Student: The target is a DUF2007 domain-containing protein from Streptomycetaceae.

Target sequence: MDVLAIMEALAEQGITVLLKADAERMAEQRKPWTFVASGAPLRDDILVRTDAASVEQCLEACLPRLRELGISLPG

Starting minibinder: HNRVLFILAINVGRMIRDIRRRLRRRSSRFEELPTRTAENFLERAEFLIEVLEDFKHFGIELEGISVDEALRELRRYRRRIRRILRRRA

This is the structural model for those sequences.
């Protein structure tokens, strides 16, 4: 699963996307990765956020939710 | 303390502007927000505050947005939303 391709596809549709790794949470093994998607065409009050142990787990949790909201995604 | 090992953000300026606009529009009626909506606004505000603090710490600038002004405004809204959610708990 290509995270950059996914983030580019979301961004091209006008969605704000953020992927972050927190040093403290990583040292403590407390879901250091955060993925966020928000903005049009998503409804104004919707923010899709997942904290997970890996980038892959973030995407596995977030992508089905984005697809349910009608967002076109590769793969 | 190390705060960030990695950050990739696209359209983050838009998100900041959108969240600030929505919060300003709702500010007289925050008490009427559904709890789930208030929790979602709080999550957005807290995340953006973290990103902006990292940007300020590393000297990263955003075109058309004063990082300091955005932080002050978002922290103000965070306090209000936290108070509302605490009262409902």
């Amino acid at each position: 699963m290509d995270v950059l391709a996914i983030m580019e596809a979301l961004a091209e549709q006008g969605i704000t996307v953020l992927l972050k790794a927190d040093a403290e949470r990583m040292a403590e093994q407390r879901k250091p990765w955060t993925f966020v998607a928000s903005g049009a065409p998503l409804r104004d009050d919707i923010l899709v956020r997942t904290d997970a142990a890996s980038v892959e787990q973030c995407l596995e949790a977030c992508l089905p939710r984005l697809r349910e909201l009608g967002i076109s995604l590769p793969g | 303390h190390n705060r960030v090992l990695f950050i990739l953000a696209i359209n983050v300026g838009r998100m900041i502007r959108d969240i600030r606009r929505r919060l300003r529009r709702r500010s007289s009626r925050f008490e009427e927000l559904p709890t789930r909506t208030a929790e979602n606004f709080l999550e957005r505000a807290e995340f953006l505050i973290e990103v902006l603090e990292d940007f300020k710490h590393f000297g990263i600038e955003l075109e058309g947005i004063s990082v300091d002004e955005a932080l002050r405004e978002l922290r103000r809204y965070r306090r209000r939303i936290r108070r509302i959610l605490r009262r409902r708990a």

Tutor: Every structure and binding outcome here is predicted by computation rather than measured.

Student: What happens when the first round mutates the binder's isoleucine 7 to methionine?

Tutor: Computed binding goes up, and the mutation is kept. On the binder's first strand, Ile7 only grazes target Leu19 and Lys20, whereas Met7 rests against target Leu18 and Lys20. The longer, flexible side chain probably reaches their nonpolar carbons more easily.

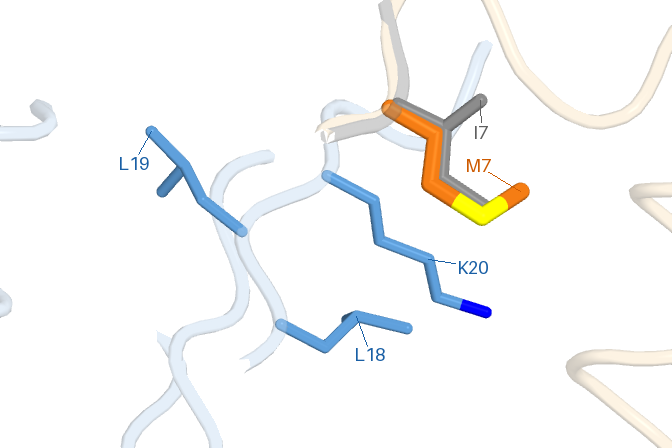
Isoleucine 7 to methionine, with the old side chain gray, the new one orange, and target Leu18, Leu19 and Lys20 blue. Each close-up shows one of several predicted models, with close polar atoms joined by dashes; the text counts only contacts that most of the models share.

Student: What about valine 4 to alanine with glutamate 43 to valine?

Tutor: The pair scores above the best design so far, so both carry forward. Binder loop position 4 still touches target Lys20, and position 43, in the second helix, still meets target Leu47. Valine plausibly suits that leucine better than a charged glutamate does, though neither mutation is tested alone. The gain comes despite binder Ala9 losing its packing with target Leu18, and binder Glu50 its salt bridge to target Lys20.

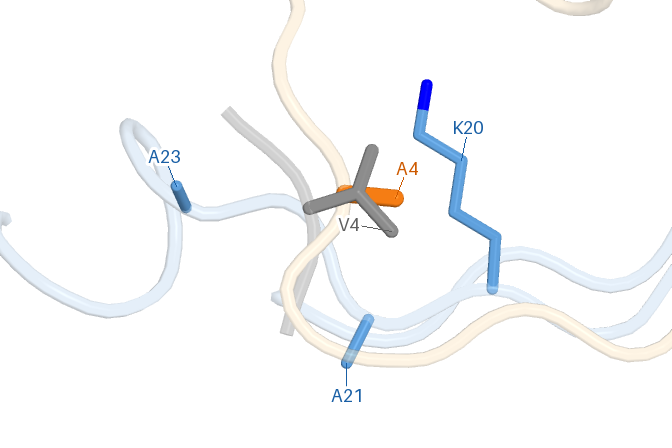
Valine 4 to alanine, beside target Lys20, Ala21 and Ala23.

Student: And histidine 1 to asparagine with arginine 22 to asparagine?

Tutor: Computed binding goes down sharply. The binder's tip loses a faint touch on target Glu24, and position 22, in its first helix, loses target Asp44. Binder Asn40 also leaves target Asp45. Short, neutral asparagine may be a poor substitute for arginine beside those acidic residues.

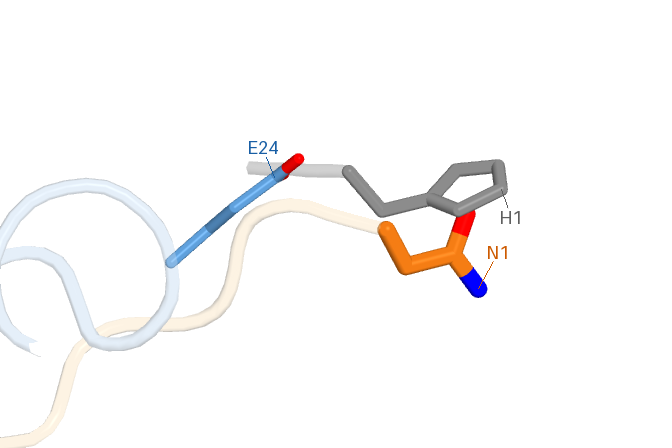
Histidine 1 to asparagine, with target Glu24.

Student: How does alanine 9 to leucine fare with asparagine 11 to serine?

Tutor: It is far inferior by the score, and no reliable placement of the binder emerges. Before, binder Ala9 lightly brushes target Val17 and Leu18, while binder Asn11, in the loop after the strand, hydrogen-bonds to the backbone of target Ala11 and Ile15. Serine may be too short for those bonds, or leucine too bulky for its place.

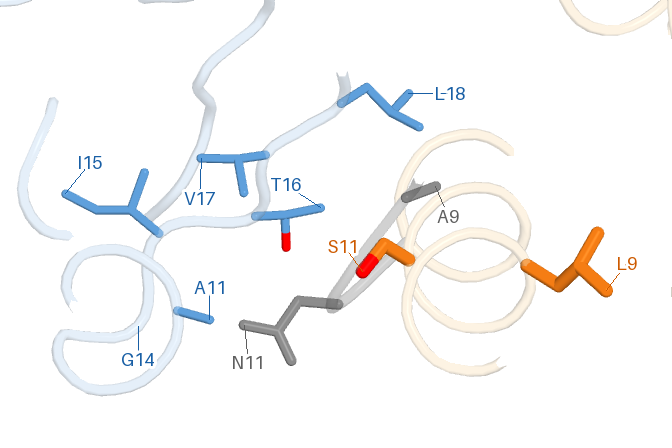
Asparagine 11 to serine and alanine 9 to leucine, with target Ala11 and Gly14 through Leu18.

Student: What comes of alanine 4 to aspartate plus asparagine 11 to tyrosine?

Tutor: That scores far below the best design so far. The predicted arrangement is too uncertain to give new contacts. Tyrosine may not fit where binder Asn11 bonds to the target backbone, but the added charge near target Lys20 could also matter.

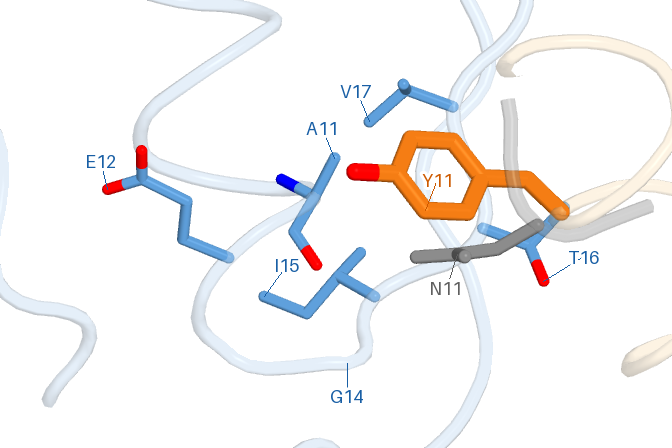
Asparagine 11 to tyrosine, overlaid on the earlier pose near target Ala11, Ile15 and Thr16.

Student: Next is arginine 3 to histidine with leucine 8 to isoleucine. What results?

Tutor: This is superior by the score and becomes the best design so far. Binder His3 keeps the backbone hydrogen bond to target Ala23 and adds packing there. Binder Ile8, like leucine, lies against target Met7 and bonds to the backbone of target Leu19. Binder Asn2 also gains hydrogen bonds to target Asp22 and the backbone of Glu24. The new contacts suggest a better-seated opening loop, although either mutation could contribute.

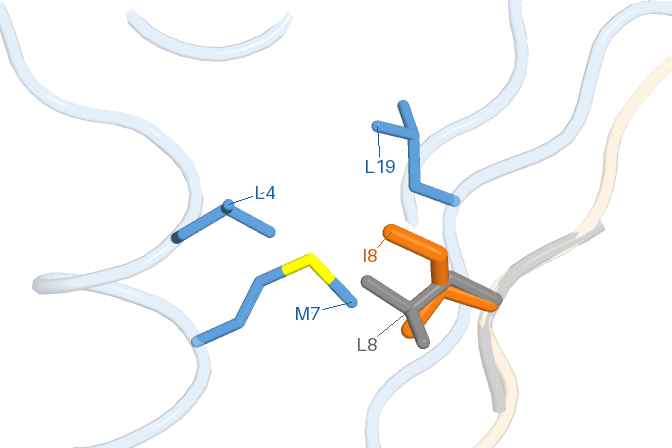
Leucine 8 to isoleucine, beside target Leu4, Met7 and Leu19.

Student: What about methionine 15 to arginine with arginine 21 to glutamate?

Tutor: Computed binding goes down. In the binder's first helix, Met15 sits against target Thr16 and Ser38. The arginine replacing it touches target Thr16 and Gly39, hydrogen-bonds to Ser38 and forms a salt bridge with Asp44. Binder position 21 has no lasting target contact either way, and binder Val51 gains packing with target Leu18. These contacts don't explain the decline.

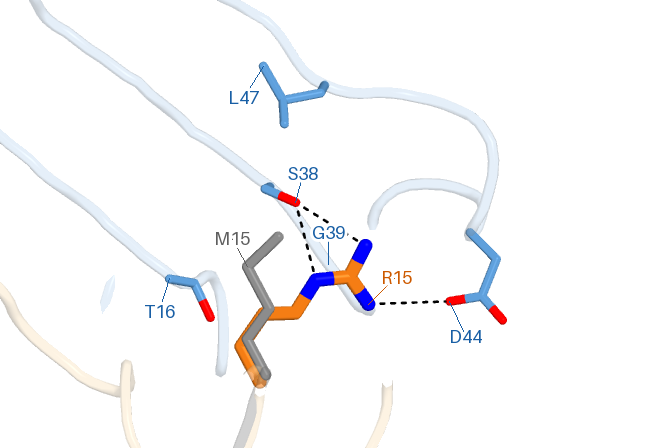
Methionine 15 to arginine, with target Thr16, Ser38, Gly39 and Asp44.

Student: And isoleucine 8 to tryptophan with arginine 14 to histidine?

Tutor: The variant scores far below the best design so far, and the binder sits differently. Its Trp8 lies against target Leu18 and Lys20 instead of Met7. Its His14, in the first helix, touches target Thr16, whereas arginine bonds to the backbone of target Gly14. The large tryptophan ring may force the shift, but its effect isn't isolated.

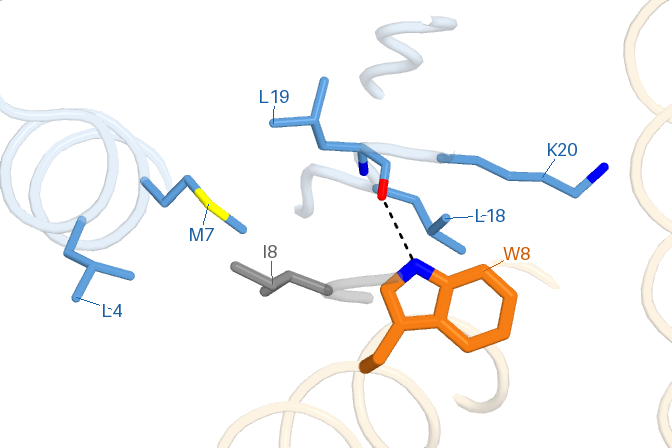
Isoleucine 8 to tryptophan, with target Met7, Leu18, Leu19 and Lys20.

Student: How does a round with alanine 9 to leucine and isoleucine 10 to tyrosine turn out?

Tutor: By the score, it is greatly inferior. Binder Ile10 normally nestles against target Ala11 and Val17 and pairs with the latter's backbone. Neither new residue holds a target contact, and binder Ala4 loses target Lys20. Added bulk probably keeps this end of the strand from seating.

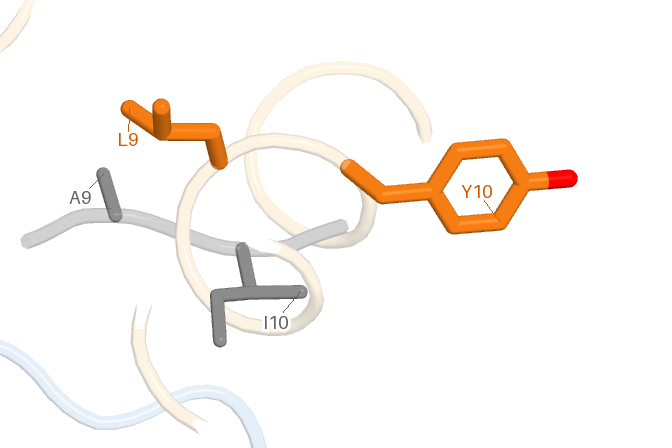
Isoleucine 10 to tyrosine and alanine 9 to leucine, with the old binder overlaid on the new pose and no target residue near enough to draw.

Student: What does methionine 15 to arginine do alone?

Tutor: It scores below the best design so far, so this mutation is unfavorable by itself. Binder Arg15 again adds a hydrogen bond to target Ser38 and a salt bridge to Asp44. Perhaps those bonds don't repay the cost of stripping water from a charged group, a cost methionine avoids.

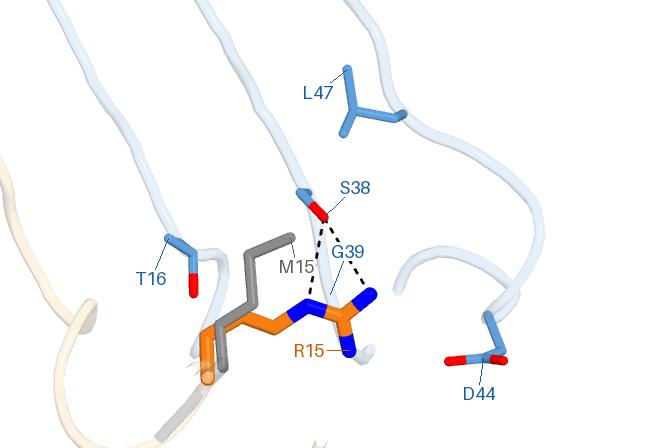
Methionine 15 to arginine, near target Thr16, Ser38, Asp44 and Leu47.

Student: What about leucine 5 to tyrosine with methionine 7 to lysine?

Tutor: Computed binding goes down steeply, leaving no trustworthy model of the complex. On the unmutated strand, binder Leu5 contacts target Ala23 and Met26, and binder Met7 contacts target Leu18 and Lys20. The new lysine could repel target Lys20, and tyrosine may fit leucine's site poorly.

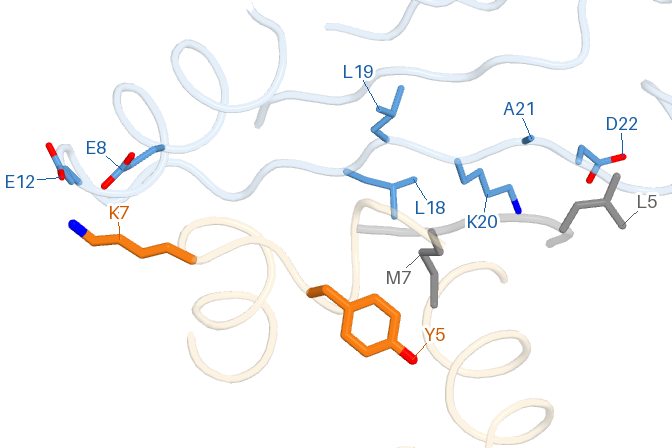
Leucine 5 to tyrosine and methionine 7 to lysine, overlaid on the earlier pose near target Leu18 through Asp22.

Student: And isoleucine 8 to valine with glutamate 50 to leucine?

Tutor: Together they score far below the best design so far. Binder Val8 keeps isoleucine's contacts. In the binder's second helix, however, Glu50 by now forms salt bridges with target Lys20 and Arg49, and leucine holds neither partner. Lost charge pairing is the likelier cause, though the smaller valine may contribute.

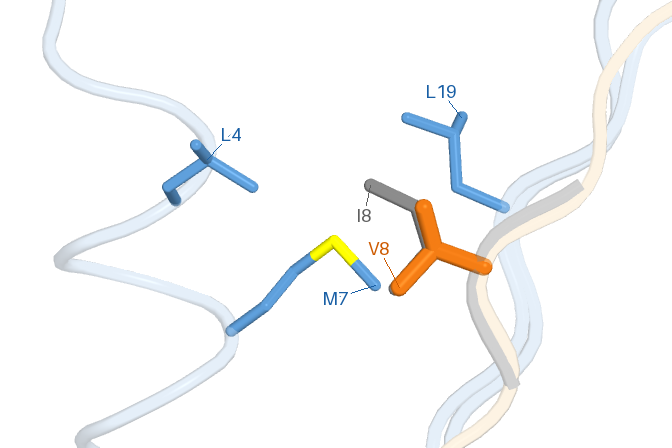
Isoleucine 8 to valine, beside target Leu4, Met7 and Leu19.

Student: What follows from histidine 3 to alanine with asparagine 40 to lysine?

Tutor: The result is inferior by the score. Binder Ala3 keeps the backbone bond to target Ala23 but loses the packing, and binder Asn2 lets go of target Glu24. In the second helix, binder Lys40 keeps contact with target Asp45 and adds a salt bridge, but sits near the positive target Arg43. Repulsion or a looser loop may outweigh that bridge.

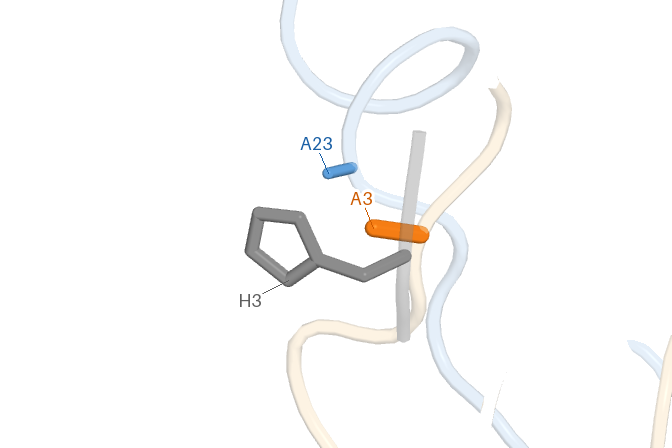
Histidine 3 to alanine, beside target Ala23.

Student: How about asparagine 2 to lysine with leucine 5 to tyrosine?

Tutor: Computed binding goes down a long way. Binder Lys2 loses asparagine's hydrogen bonds to target Asp22 and Glu24, merely skimming the latter. Binder Tyr5 keeps its backbone bond to target Ala21 and its contact with Ala23, but loses Met26. Binder His3 also stops packing against target Ala23. Either mutation could be loosening this end of the interface.

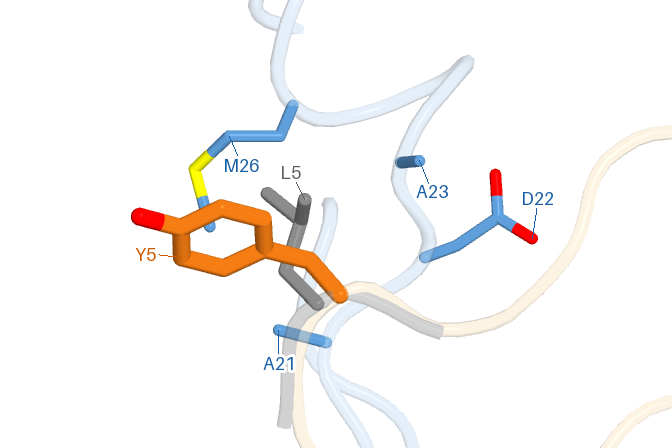
Leucine 5 to tyrosine, with target Ala21, Asp22, Ala23 and Met26.

Student: What happens with asparagine 11 to isoleucine and arginine 22 to lysine?

Tutor: This round is far inferior by the score, and the binder cannot be placed with confidence. Lysine retains the charge that pairs with target Asp44, but isoleucine's side chain cannot hydrogen-bond to the target backbone. All three replacements of binder Asn11 accompany an uncertain complex, suggesting it is an anchor, although each comes with a second mutation.

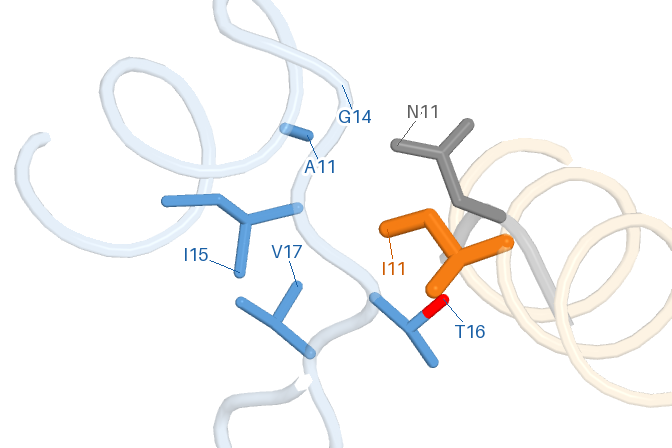
Asparagine 11 to isoleucine, overlaid on the earlier pose near target Ala11, Ile15 and Thr16.

Student: And glutamate 50 to histidine?

Tutor: It scores far below the best design so far. Binder His50 makes no stable target contact, so the salt bridges to target Lys20 and Arg49 disappear. This lone mutation supports the inference from the leucine variant that those basic residues favor a negative partner.

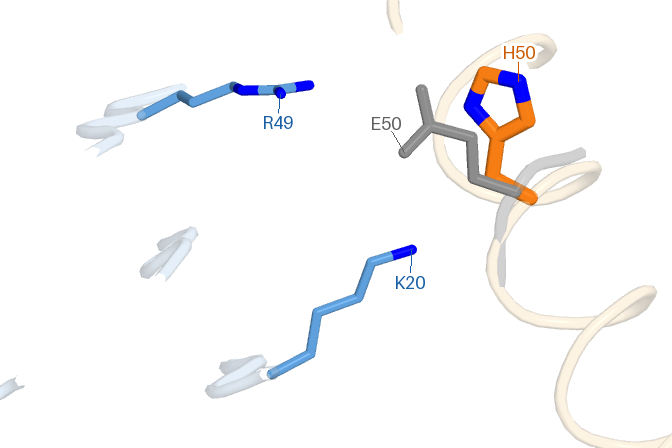
Glutamate 50 to histidine, with target Lys20 and Arg49.

Student: Which design is best overall?

Tutor: The one from round six, which scores far above the start and has a confidently predicted interface. It carries arginine 3 to histidine, valine 4 to alanine, isoleucine 7 to methionine, leucine 8 to isoleucine and glutamate 43 to valine.

Its sequence: HNHALFMIAINVGRMIRDIRRRLRRRSSRFEELPTRTAENFLVRAEFLIEVLEDFKHFGIELEGISVDEALRELRRYRRRIRRILRRRA

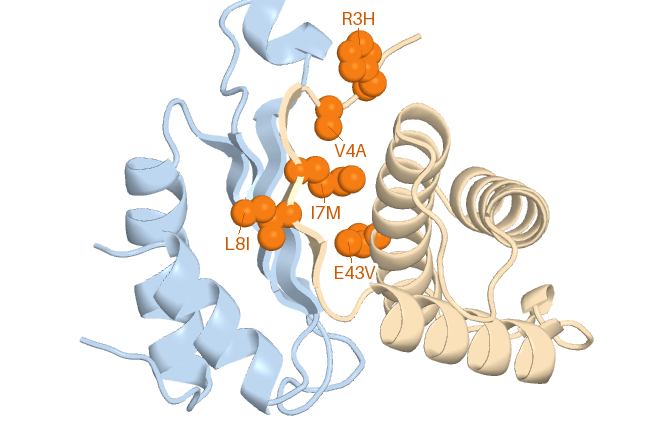
The final complex, with the target pale blue, the binder pale orange and side chains that differ from the start as orange spheres.

Student: So what does this target want from a binder?

Tutor: The predictions favor a strand that pairs with the backbone of target Val17, Leu19 and Ala21 and carries nonpolar side chains: binder Leu5, Phe6, Met7, Ile8 and Ile10. At its ends, they favor hydrogen-bonding asparagines at binder positions 2 and 11, with His3 against target Ala23.

On the helices, they favor binder Met15 against target Thr16 and Ser38, and nonpolar binder Val43 and Phe47 around target Leu47. Charges are best matched, with binder Arg22 facing target Asp44, binder Asp54 facing target Lys20, and especially binder Glu50 facing target Lys20 and Arg49.

They disfavor removing the acid at binder position 50 or putting arginine at 15, despite its extra bonds. With less certainty, because the mutations come in pairs, they also disfavor replacing binder Asn11 or Arg22 and adding bulk at binder positions 5, 8, 9 and 10.